Designing a minibinder for a Helicobacter DUF386 family protein

The binder covers a patch of this Helicobacter DUF386 family protein made of a helix, the loop after it and a nearby strand, where hydrophobic side chains lie among acidic ones. All structures and binding outcomes here are computed, not measured.

Target sequence: MAIVTDFFSVKDSINANKNLQKVSDFLESLLLVESKSDFGAFSKNDFKKNKRVDLDNGIFAILQTYGLKKEKDAFFETHRKYVDFQLTLKGAEGFLLGDSKLFKVKKEYNDERDLIVYKRGLCVHRIFSVAGTLCVFLPCDVHAGGIKFSDLDSGLSKKDSKKVYKVVVKIPIDLVDFKI

Starting binder, 93 residues: GKPNYTDSDVKKLKGDGKQLSRESENADDDKELQKALKEFKKAYRDFMFAFLINDKSLSKEEKNKKLNKLYDKAEKAAKKLREALERWKRRNQ

Predicted starting complex, target first:
Amino acid sequence: MAIVTDFFSVKDSINANKNLQKVSDFLESLLLVESKSDFGAFSKNDFKKNKRVDLDNGIFAILQTYGLKKEKDAFFETHRKYVDFQLTLKGAEGFLLGDSKLFKVKKEYNDERDLIVYKRGLCVHRIFSVAGTLCVFLPCDVHAGGIKFSDLDSGLSKKDSKKVYKVVVKIPIDLVDFKI
Amino acid sequence: GKPNYTDSDVKKLKGDGKQLSRESENADDDKELQKALKEFKKAYRDFMFAFLINDKSLSKEEKNKKLNKLYDKAEKAAKKLREALERWKRRNQ
């Protein structure tokens, strides 16, 4: 079951898990900005190159930036080994989301990429992620990111509505104990 | 080398950073305080990224030397920020 929330609303809950304290601190440090282009020790080029950083204990982060795409071009995926913590840092993106049982597999599990690819299925949720929004995706959460919702007035500038800067933290599933 | 700070020192730096940043948000027009806040945020992030990221290209000694330098800079910047905040508070009583 996916979680969509403001990061600071759940920061203390994340930090209460000893396995995730570095994740909480890392994400908070990325959000301490002094200008719109300031990502701390990281440059915009680090995001363009999908820089990967190691946070120990099998946890890593991928810095990403990209232009948004139309819903028809959505790429639907899940991961088996990792939980995704996806934090938007600048700009925004849309997600299409649904439980994996509502989708048909297009490409079977690729162990090297930790990836299952799906044909478009029933997207139960449309999620709009803005700076400071944390999305948590579990293995059952089929998601397609990078979507531009043409019917949504974001209130963002024209530049900020077309492109996203984000971080994806990959957390081994055995380090996360979600109970509902 | 060895770290010249403890886990408790890092926890204190994080707590102070949160407190000082929150208290400084309402003083947008005070140039001294905003300069000290900017310098602290940079020094704090430089330390925290070096502390949190596992850089396998560095030996343990190289990492500790880098962290000691960055910790000292962040701690000094926190002290300056606290002093600037105290001066601002006295001016705005």
């Amino acid at each position: 079951m996916a979680i969509v929330t403001d990061f600071f609303s759940v920061k203390d809950s994340i930090n209460a898990n000893k396995n995730l304290q570095k994740v909480s601190d890392f994400l908070e440090s990325l959000l301490l900005v002094e200008s719109k282009s300031d990502f701390g020790a990281f440059s915009k080029n680090d995001f363009k190159k999908n820089k990967r950083v190691d946070l120990d204990n099998g946890i890593f982060a991928i810095l990403q930036t990209y232009g948004l795409k139309k819903e028809k071009d959505a790429f639907f995926e899940t991961h088996r080994k990792y939980v995704d913590f996806q934090l938007t840092l600048k700009g925004a993106e849309g997600f299409l989301l649904g439980d994996s049982k509502l989708f048909k597999v297009k490409k079977e599990y690729n162990d090297e990429r930790d990836l299952i690819v799906y044909k478009r299925g029933l997207c139960v949720h449309r999620i709009f992620s803005v700076a400071g929004t944390l999305c948590v995706f579990l293995p059952c959460d089929v998601h397609a990111g990078g979507i531009k919702f043409s019917d949504l007035d974001s209130g963002l500038s024209k530049k900020d509505s077309k492109k996203v800067y984000k971080v994806v933290v990959k957390i081994p599933i055995d380090l996360v104990d979600f109970k509902i | 080398g060895k770290p010249n700070y403890t886990d408790s020192d890092v926890k204190k730096l994080k707590g102070d950073g949160k407190q000082l940043s929150r208290e400084s948000e309402n003083a947008d027009d005070d140039k001294e305080l905003q300069k000290a806040l900017k310098e602290f945020k940079k020094a704090y992030r430089d330390f925290m990224f070096a502390f949190l990221i596992n850089d396998k290209s560095l030996s343990k000694e190289e990492k500790n030397k880098k962290l000691n330098k960055l910790y000292d800079k962040a701690e000094k910047a926190a002290k300056k920020l606290r002093e600037a905040l105290e001066r601002w508070k006295r001016r705005n009583q």

Each candidate carries one or two swaps in the binder and is compared with the parent, the best design so far. Swaps carry forward only when a candidate becomes the parent.

1. What does Leu52→Ala do in the binder's second helix, where leucine rests against the target's Lys22, Asp25 and Phe26? Prediction: The candidate comes out far ahead and becomes the parent. Alanine keeps all three contacts. Binder Arg45 gains target Ser29, while binder Phe49 loses Ser29 and Leu30. A smaller side chain may let the helix settle differently, though the contacts hardly explain so large a gain.

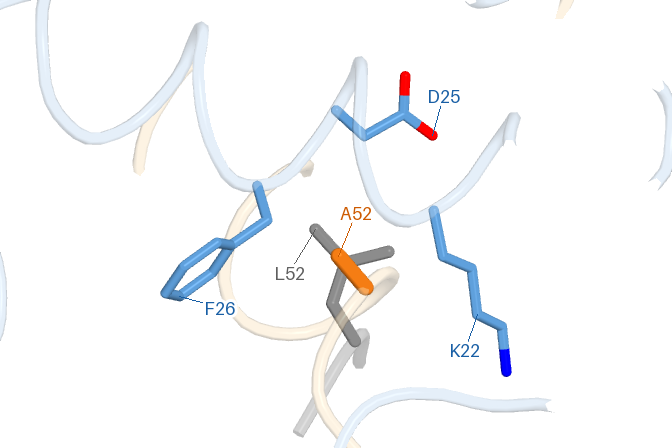
Leu52→Ala beside target Lys22, Asp25 and Phe26, with the old side chain gray, the new one orange and the target's residues blue. In every panel, a dashed line is a polar contact in that particular model; the description keeps to bonds found in a majority of the models.

2. How do Arg45→Lys and Phe49→His fare together? In the second helix, the arginine touches target Ser29 and Leu32, hydrogen-bonds to Leu32's backbone and forms a salt bridge with Asp38; the phenylalanine meets Phe26, Ala41 and Phe42. Prediction: The pair is predicted to impair binding severely, and no reliable pose emerges. Lysine offers fewer hydrogen-bond donors and histidine is more polar, so either could be responsible.

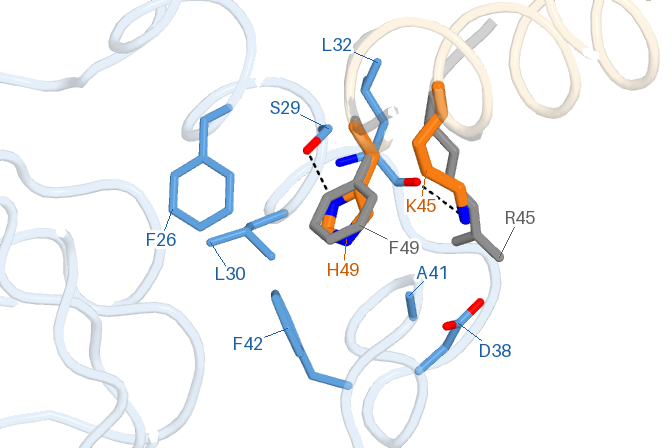
Arg45→Lys and Phe49→His with target Phe26, Leu32, Asp38 and Phe42.

3. What about Asn54→Lys, in the loop after the second helix? The asparagine lies against target Asp54 and Leu55, with a backbone-to-backbone hydrogen bond to Asp54. Prediction: This candidate falls far behind. The binder adopts a different pose, with the lysine's backbone bonding to target Asp177 instead. Nearby acidic residues are evidently not enough to make lysine a good fit at the original site.

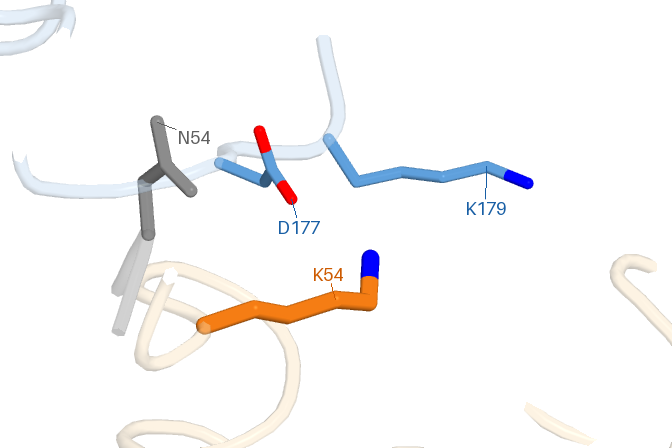
Asn54→Lys near target Asp177 and Lys179, with the old binder laid onto the new pose.

4. What follows from Tyr44→Asn, where the second helix sets a ring against target Leu32? Prediction: Modelled binding is much poorer, and the binder's placement becomes uncertain. A short, polar amide probably cannot cover the leucine as the ring does.

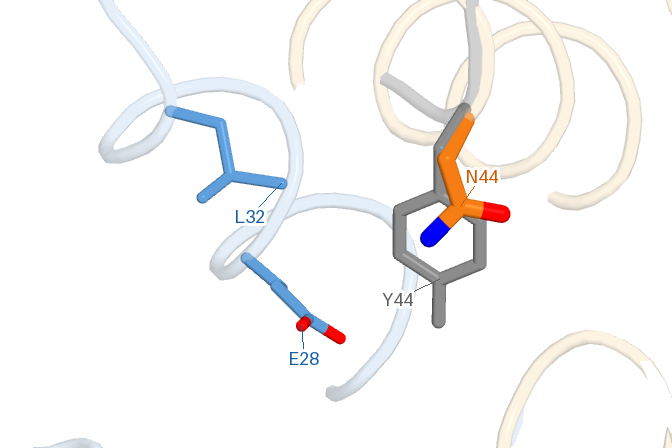
Tyr44→Asn overlaid on the parent's pose, near target Glu28 and Leu32.

5. What happens with Lys14→Glu plus Phe49→Ser? The lysine, in the first helix, forms a salt bridge with target Asp25; the phenylalanine touches Phe26, Ala41 and Phe42. Prediction: The candidate comes out far behind, without a dependable pose. Charge repulsion from Asp25 and lost hydrophobic bulk are both plausible causes, and they cannot be separated here.

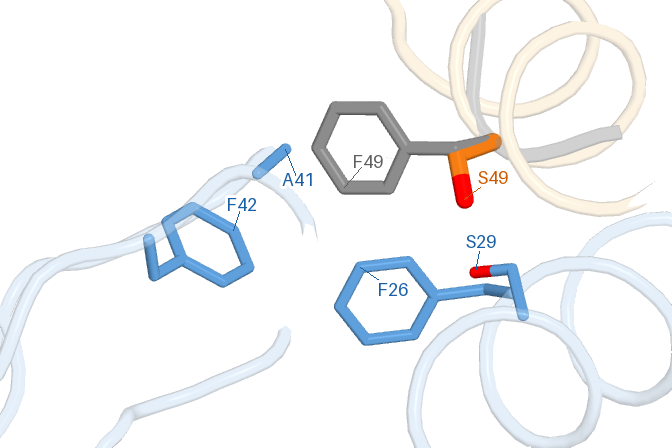
Phe49→Ser overlaid on the parent's pose, near target Phe26, Ala41 and Phe42.

6. How does Asn54→Gln compare, lengthening the amide that sits against target Asp54 and Leu55? Prediction: It is predicted to impair binding greatly, leaving no convincing pose. The parent's hydrogen bond here uses the backbone, which glutamine shares, so the contacts do not account for the loss.

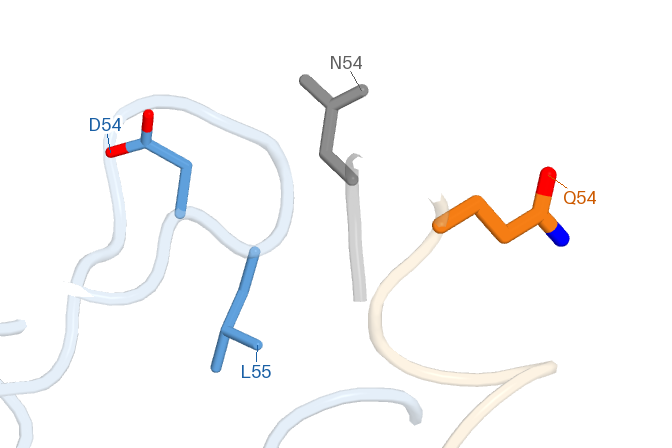
Asn54→Gln overlaid on the parent's pose, beside target Asp54 and Leu55.

7. What does Ile53→His do to a loop residue that touches target Phe26 and Val53? Prediction: The candidate is about level with the parent, which stays. Histidine keeps Val53 but loses Phe26, and binder Ala52 loses target Asp25. This position seems to tolerate some polarity.

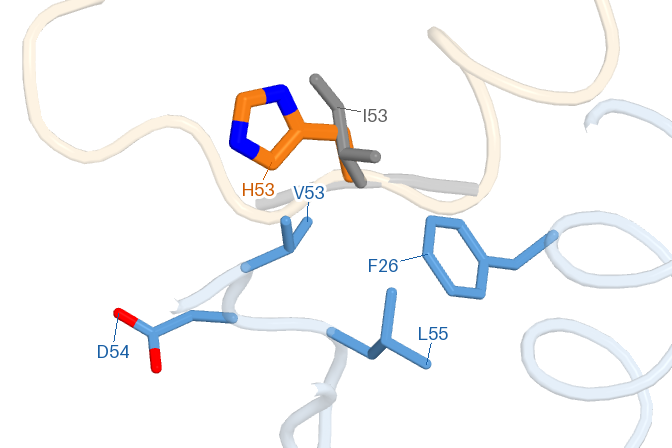
Ile53→His with target Phe26, Val53, Asp54 and Leu55.

8. What comes of Tyr44→Arg, replacing the ring on target Leu32 with a long, charged side chain? Prediction: The candidate lands far behind, with no trustworthy pose. Taken with the asparagine result, this suggests that Leu32 needs a broad, largely nonpolar partner, and that length alone is no substitute.

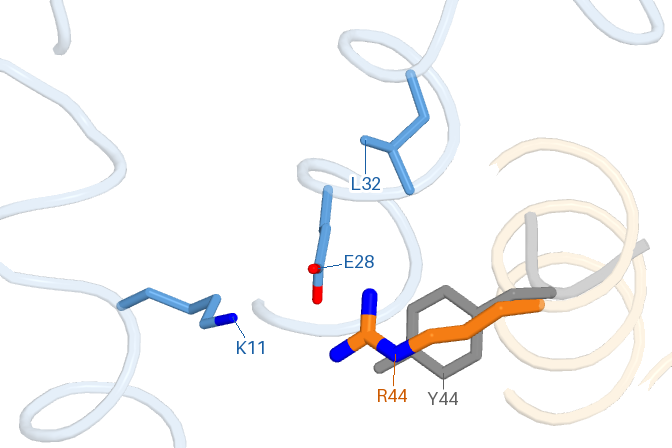
Tyr44→Arg overlaid on the parent's pose, near target Lys11, Glu28 and Leu32.

9. How does Arg45→Thr fare, given arginine's contacts with target Ser29, the Leu32 backbone and side chain, and Asp38? Prediction: Computed binding drops sharply, and the pose is unresolved. Threonine is uncharged and probably too short to span these partners. This single swap shows that position 45 matters in its own right.

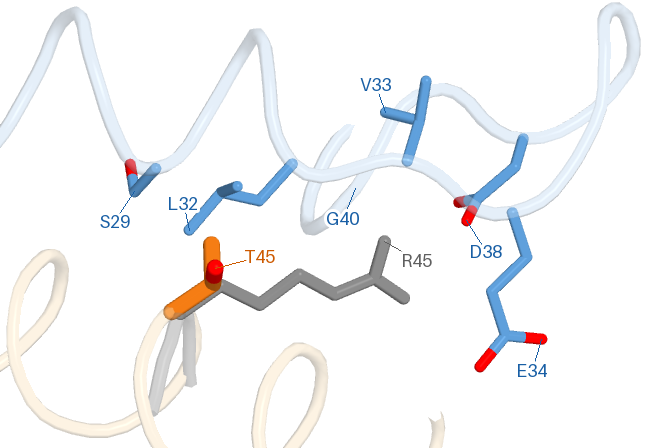
Arg45→Thr overlaid on the parent's pose, near target Ser29, Leu32 and Asp38.

10. And Asn54→Arg, again at the loop's contact with target Asp54 and Leu55? Prediction: Binding is predicted to be about unchanged, and the parent stays. Arginine keeps the backbone hydrogen bond and both contacts, while binder Ile53 gains target Leu55. No salt bridge appears. Neither size nor charge explains why arginine is tolerated when lysine and glutamine are not.

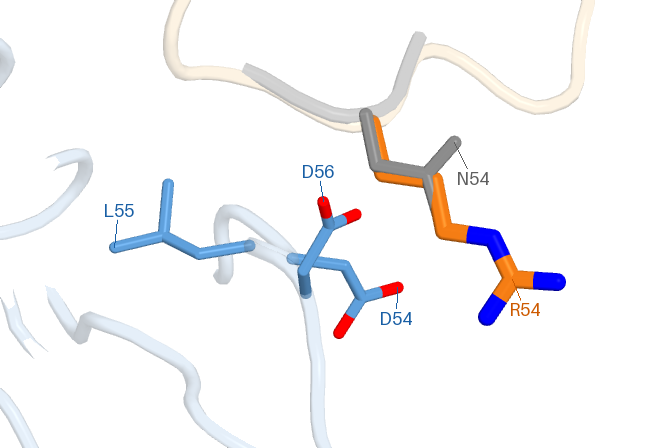
Asn54→Arg beside target Asp54, Leu55 and Asp56.

11. What if Met48→His accompanies Asn54→Arg? The methionine, in the second helix, rests on target Asp25, and the asparagine on Asp54 and Leu55. Prediction: The combination trails the parent by a wide margin and has no credible pose. Since Arg54 alone is neutral, His48 is implicated, at least in this pairing. A rigid ring may fit poorly where flexible methionine lies.

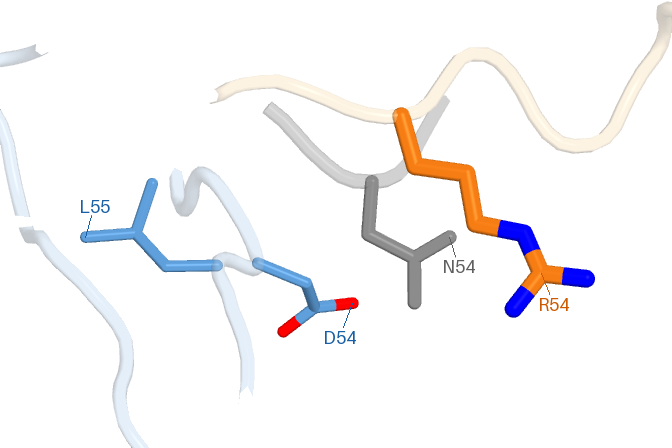
Asn54→Arg overlaid on the parent's pose, next to target Asp54 and Leu55.

12. What do Gly17→Leu and Ala52→Leu do together? The glycine, in the first helix, has no lasting target contact; the alanine touches Lys22, Asp25 and Phe26. Prediction: This candidate comes out ahead and becomes the parent. Leu17 reaches target Leu32, and Leu52 keeps alanine's partners. Binder Phe49 regains target Ser29 and Leu30, and binder Ile53 gains Phe42. The swaps' shares in this step are unknown, but only Leu17 now differs from the starting design, so it accounts for the gain over that sequence. It probably helps by covering Leu32 and by favoring a helix more than glycine does.

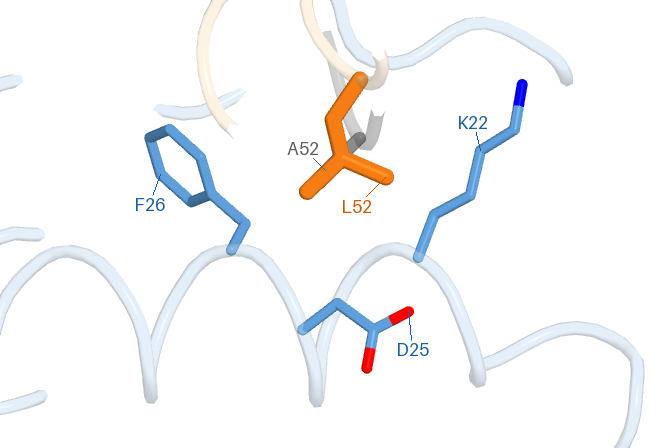
Ala52→Leu against target Lys22, Asp25 and Phe26.

13. What is the effect of Phe49→Asn with Ile53→Leu? The phenylalanine now touches target Phe26, Ser29, Leu30, Ala41 and Phe42; the isoleucine touches Phe26, Phe42 and Val53. Prediction: Together they are predicted to impair binding heavily. Asn49 hydrogen-bonds to Ser29 and touches Ala41 but loses the rest. Leu53 loses target Val53, and binder Asn54 lets go of target Asp54. Reduced hydrophobic contact is a likely cause, though neither swap is tested alone.

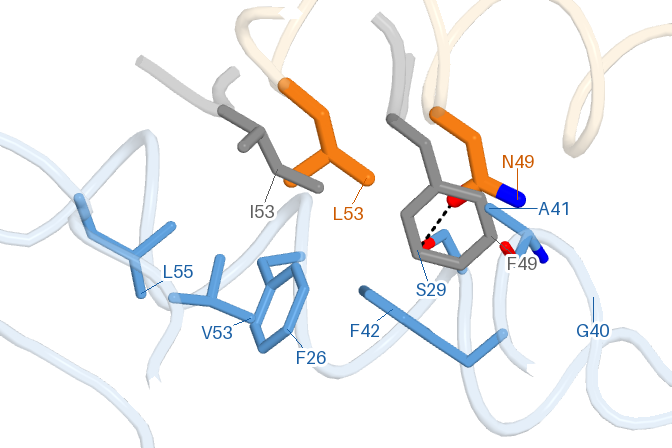
Phe49→Asn and Ile53→Leu among target Phe26, Ser29, Ala41, Phe42 and Val53.

14. How about Tyr44→Gln with Phe49→His, changing both the ring on target Leu32 and the ring among Phe26, Ser29, Leu30, Ala41 and Phe42? Prediction: The candidate finishes far behind. Gln44 makes no consistent contact. His49 hydrogen-bonds to Ser29 and the Ala41 backbone but loses Phe26 and Leu30, and binder Asn54 loses some hydrogen bonding to target Asp54 and all contact with Asp56. The new polar bonds apparently cannot repay these losses.

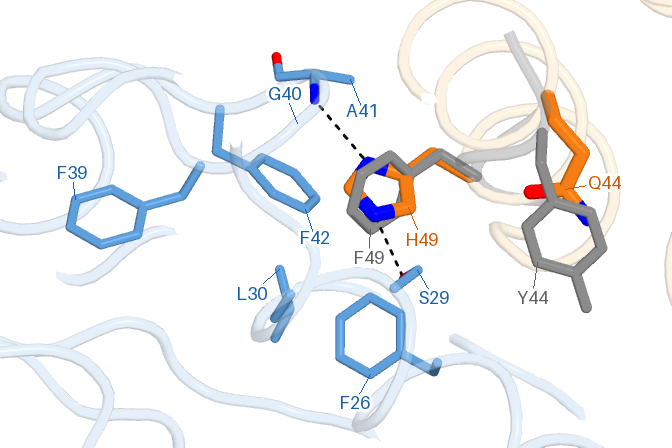
Phe49→His and Tyr44→Gln, shown with target Phe26, Ser29, Leu30, Ala41 and Phe42.

15. Where do Lys38→Arg and Leu52→Ile lead? Both sit in the second helix, the lysine just grazing target Glu34 and the leucine touching Lys22, Asp25 and Phe26. Prediction: The candidate roughly ties with the parent, which stays. Arg38 settles against Glu34 and Ile52 keeps all three partners, while binder Asn54 loses some bonding to target Asp54 and Asp56. Both swaps preserve the side chain's chemical character, which may explain the tie.

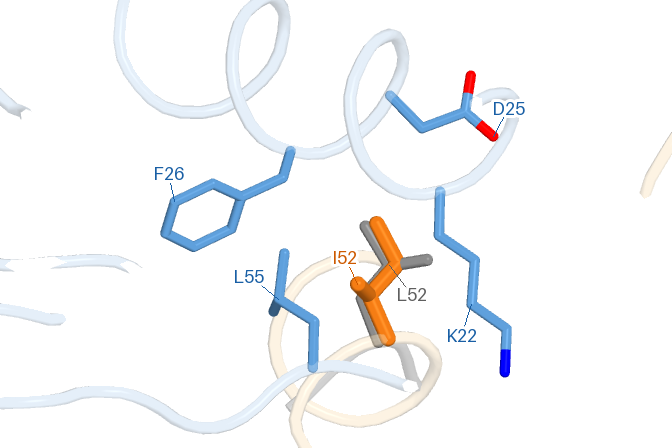
Leu52→Ile beside target Lys22, Asp25, Phe26 and Leu55.

16. What results from Leu17→Ile and Lys18→Glu in the first helix, where the leucine touches target Leu32 and the lysine has no persistent partner? Prediction: The pair comes out far behind. Ile17 still touches Leu32, while Glu18 forms a salt bridge with target Lys11 but sits close to Glu28. That repulsion could be responsible, as could isoleucine's branched shape, which suits helices less well.

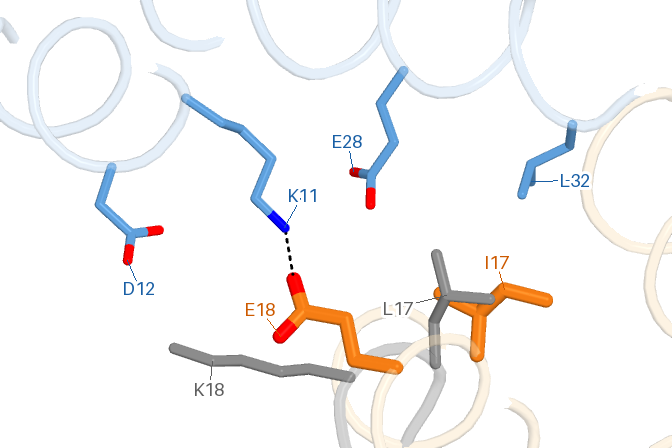
Leu17→Ile and Lys18→Glu near target Lys11, Asp12, Glu28 and Leu32.

The best design overall is candidate 12, which differs from the start only by Gly17→Leu. It comes out far ahead of the start in the prediction, with a confidently modelled interface.

Final binder: GKPNYTDSDVKKLKGDLKQLSRESENADDDKELQKALKEFKKAYRDFMFAFLINDKSLSKEEKNKKLNKLYDKAEKAAKKLREALERWKRRNQ

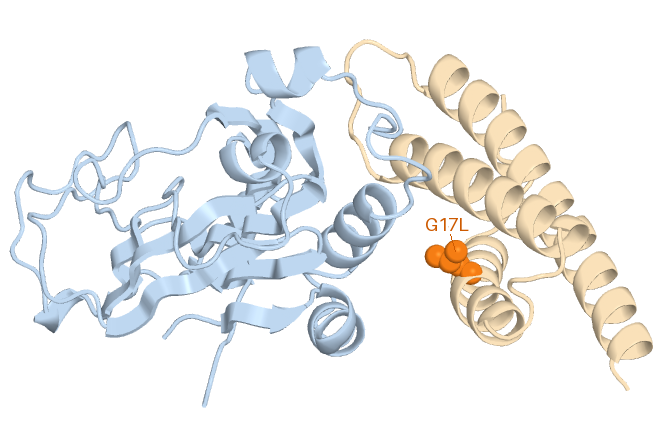
The final complex, with the target pale blue, the binder pale orange and the side chain that differs from the start as orange spheres.

What does this target want from a binder? The predictions favor covering its hydrophobic residues: binder Leu17 and Tyr44 on target Leu32, and binder Phe49 among target Phe26, Leu30, Ala41 and Phe42. Around them, they favor keeping binder Arg45 for the target's Leu32 backbone and Asp38, and binder Lys14 and Met48 beside target Asp25. In the binder's loop, Asn54 bonds to target Asp54 and Asp56; arginine is tolerated there, but lysine and glutamine are not. Position 52 accepts alanine, leucine or isoleucine, and position 53 isoleucine or histidine.

The predictions argue against polar replacements for Tyr44 and against shortening Arg45. They also disfavor polar residues at 49, histidine at 48 and glutamate at 14 or 18, although those appear only in paired swaps. An added hydrogen bond or salt bridge does not by itself mean better predicted binding.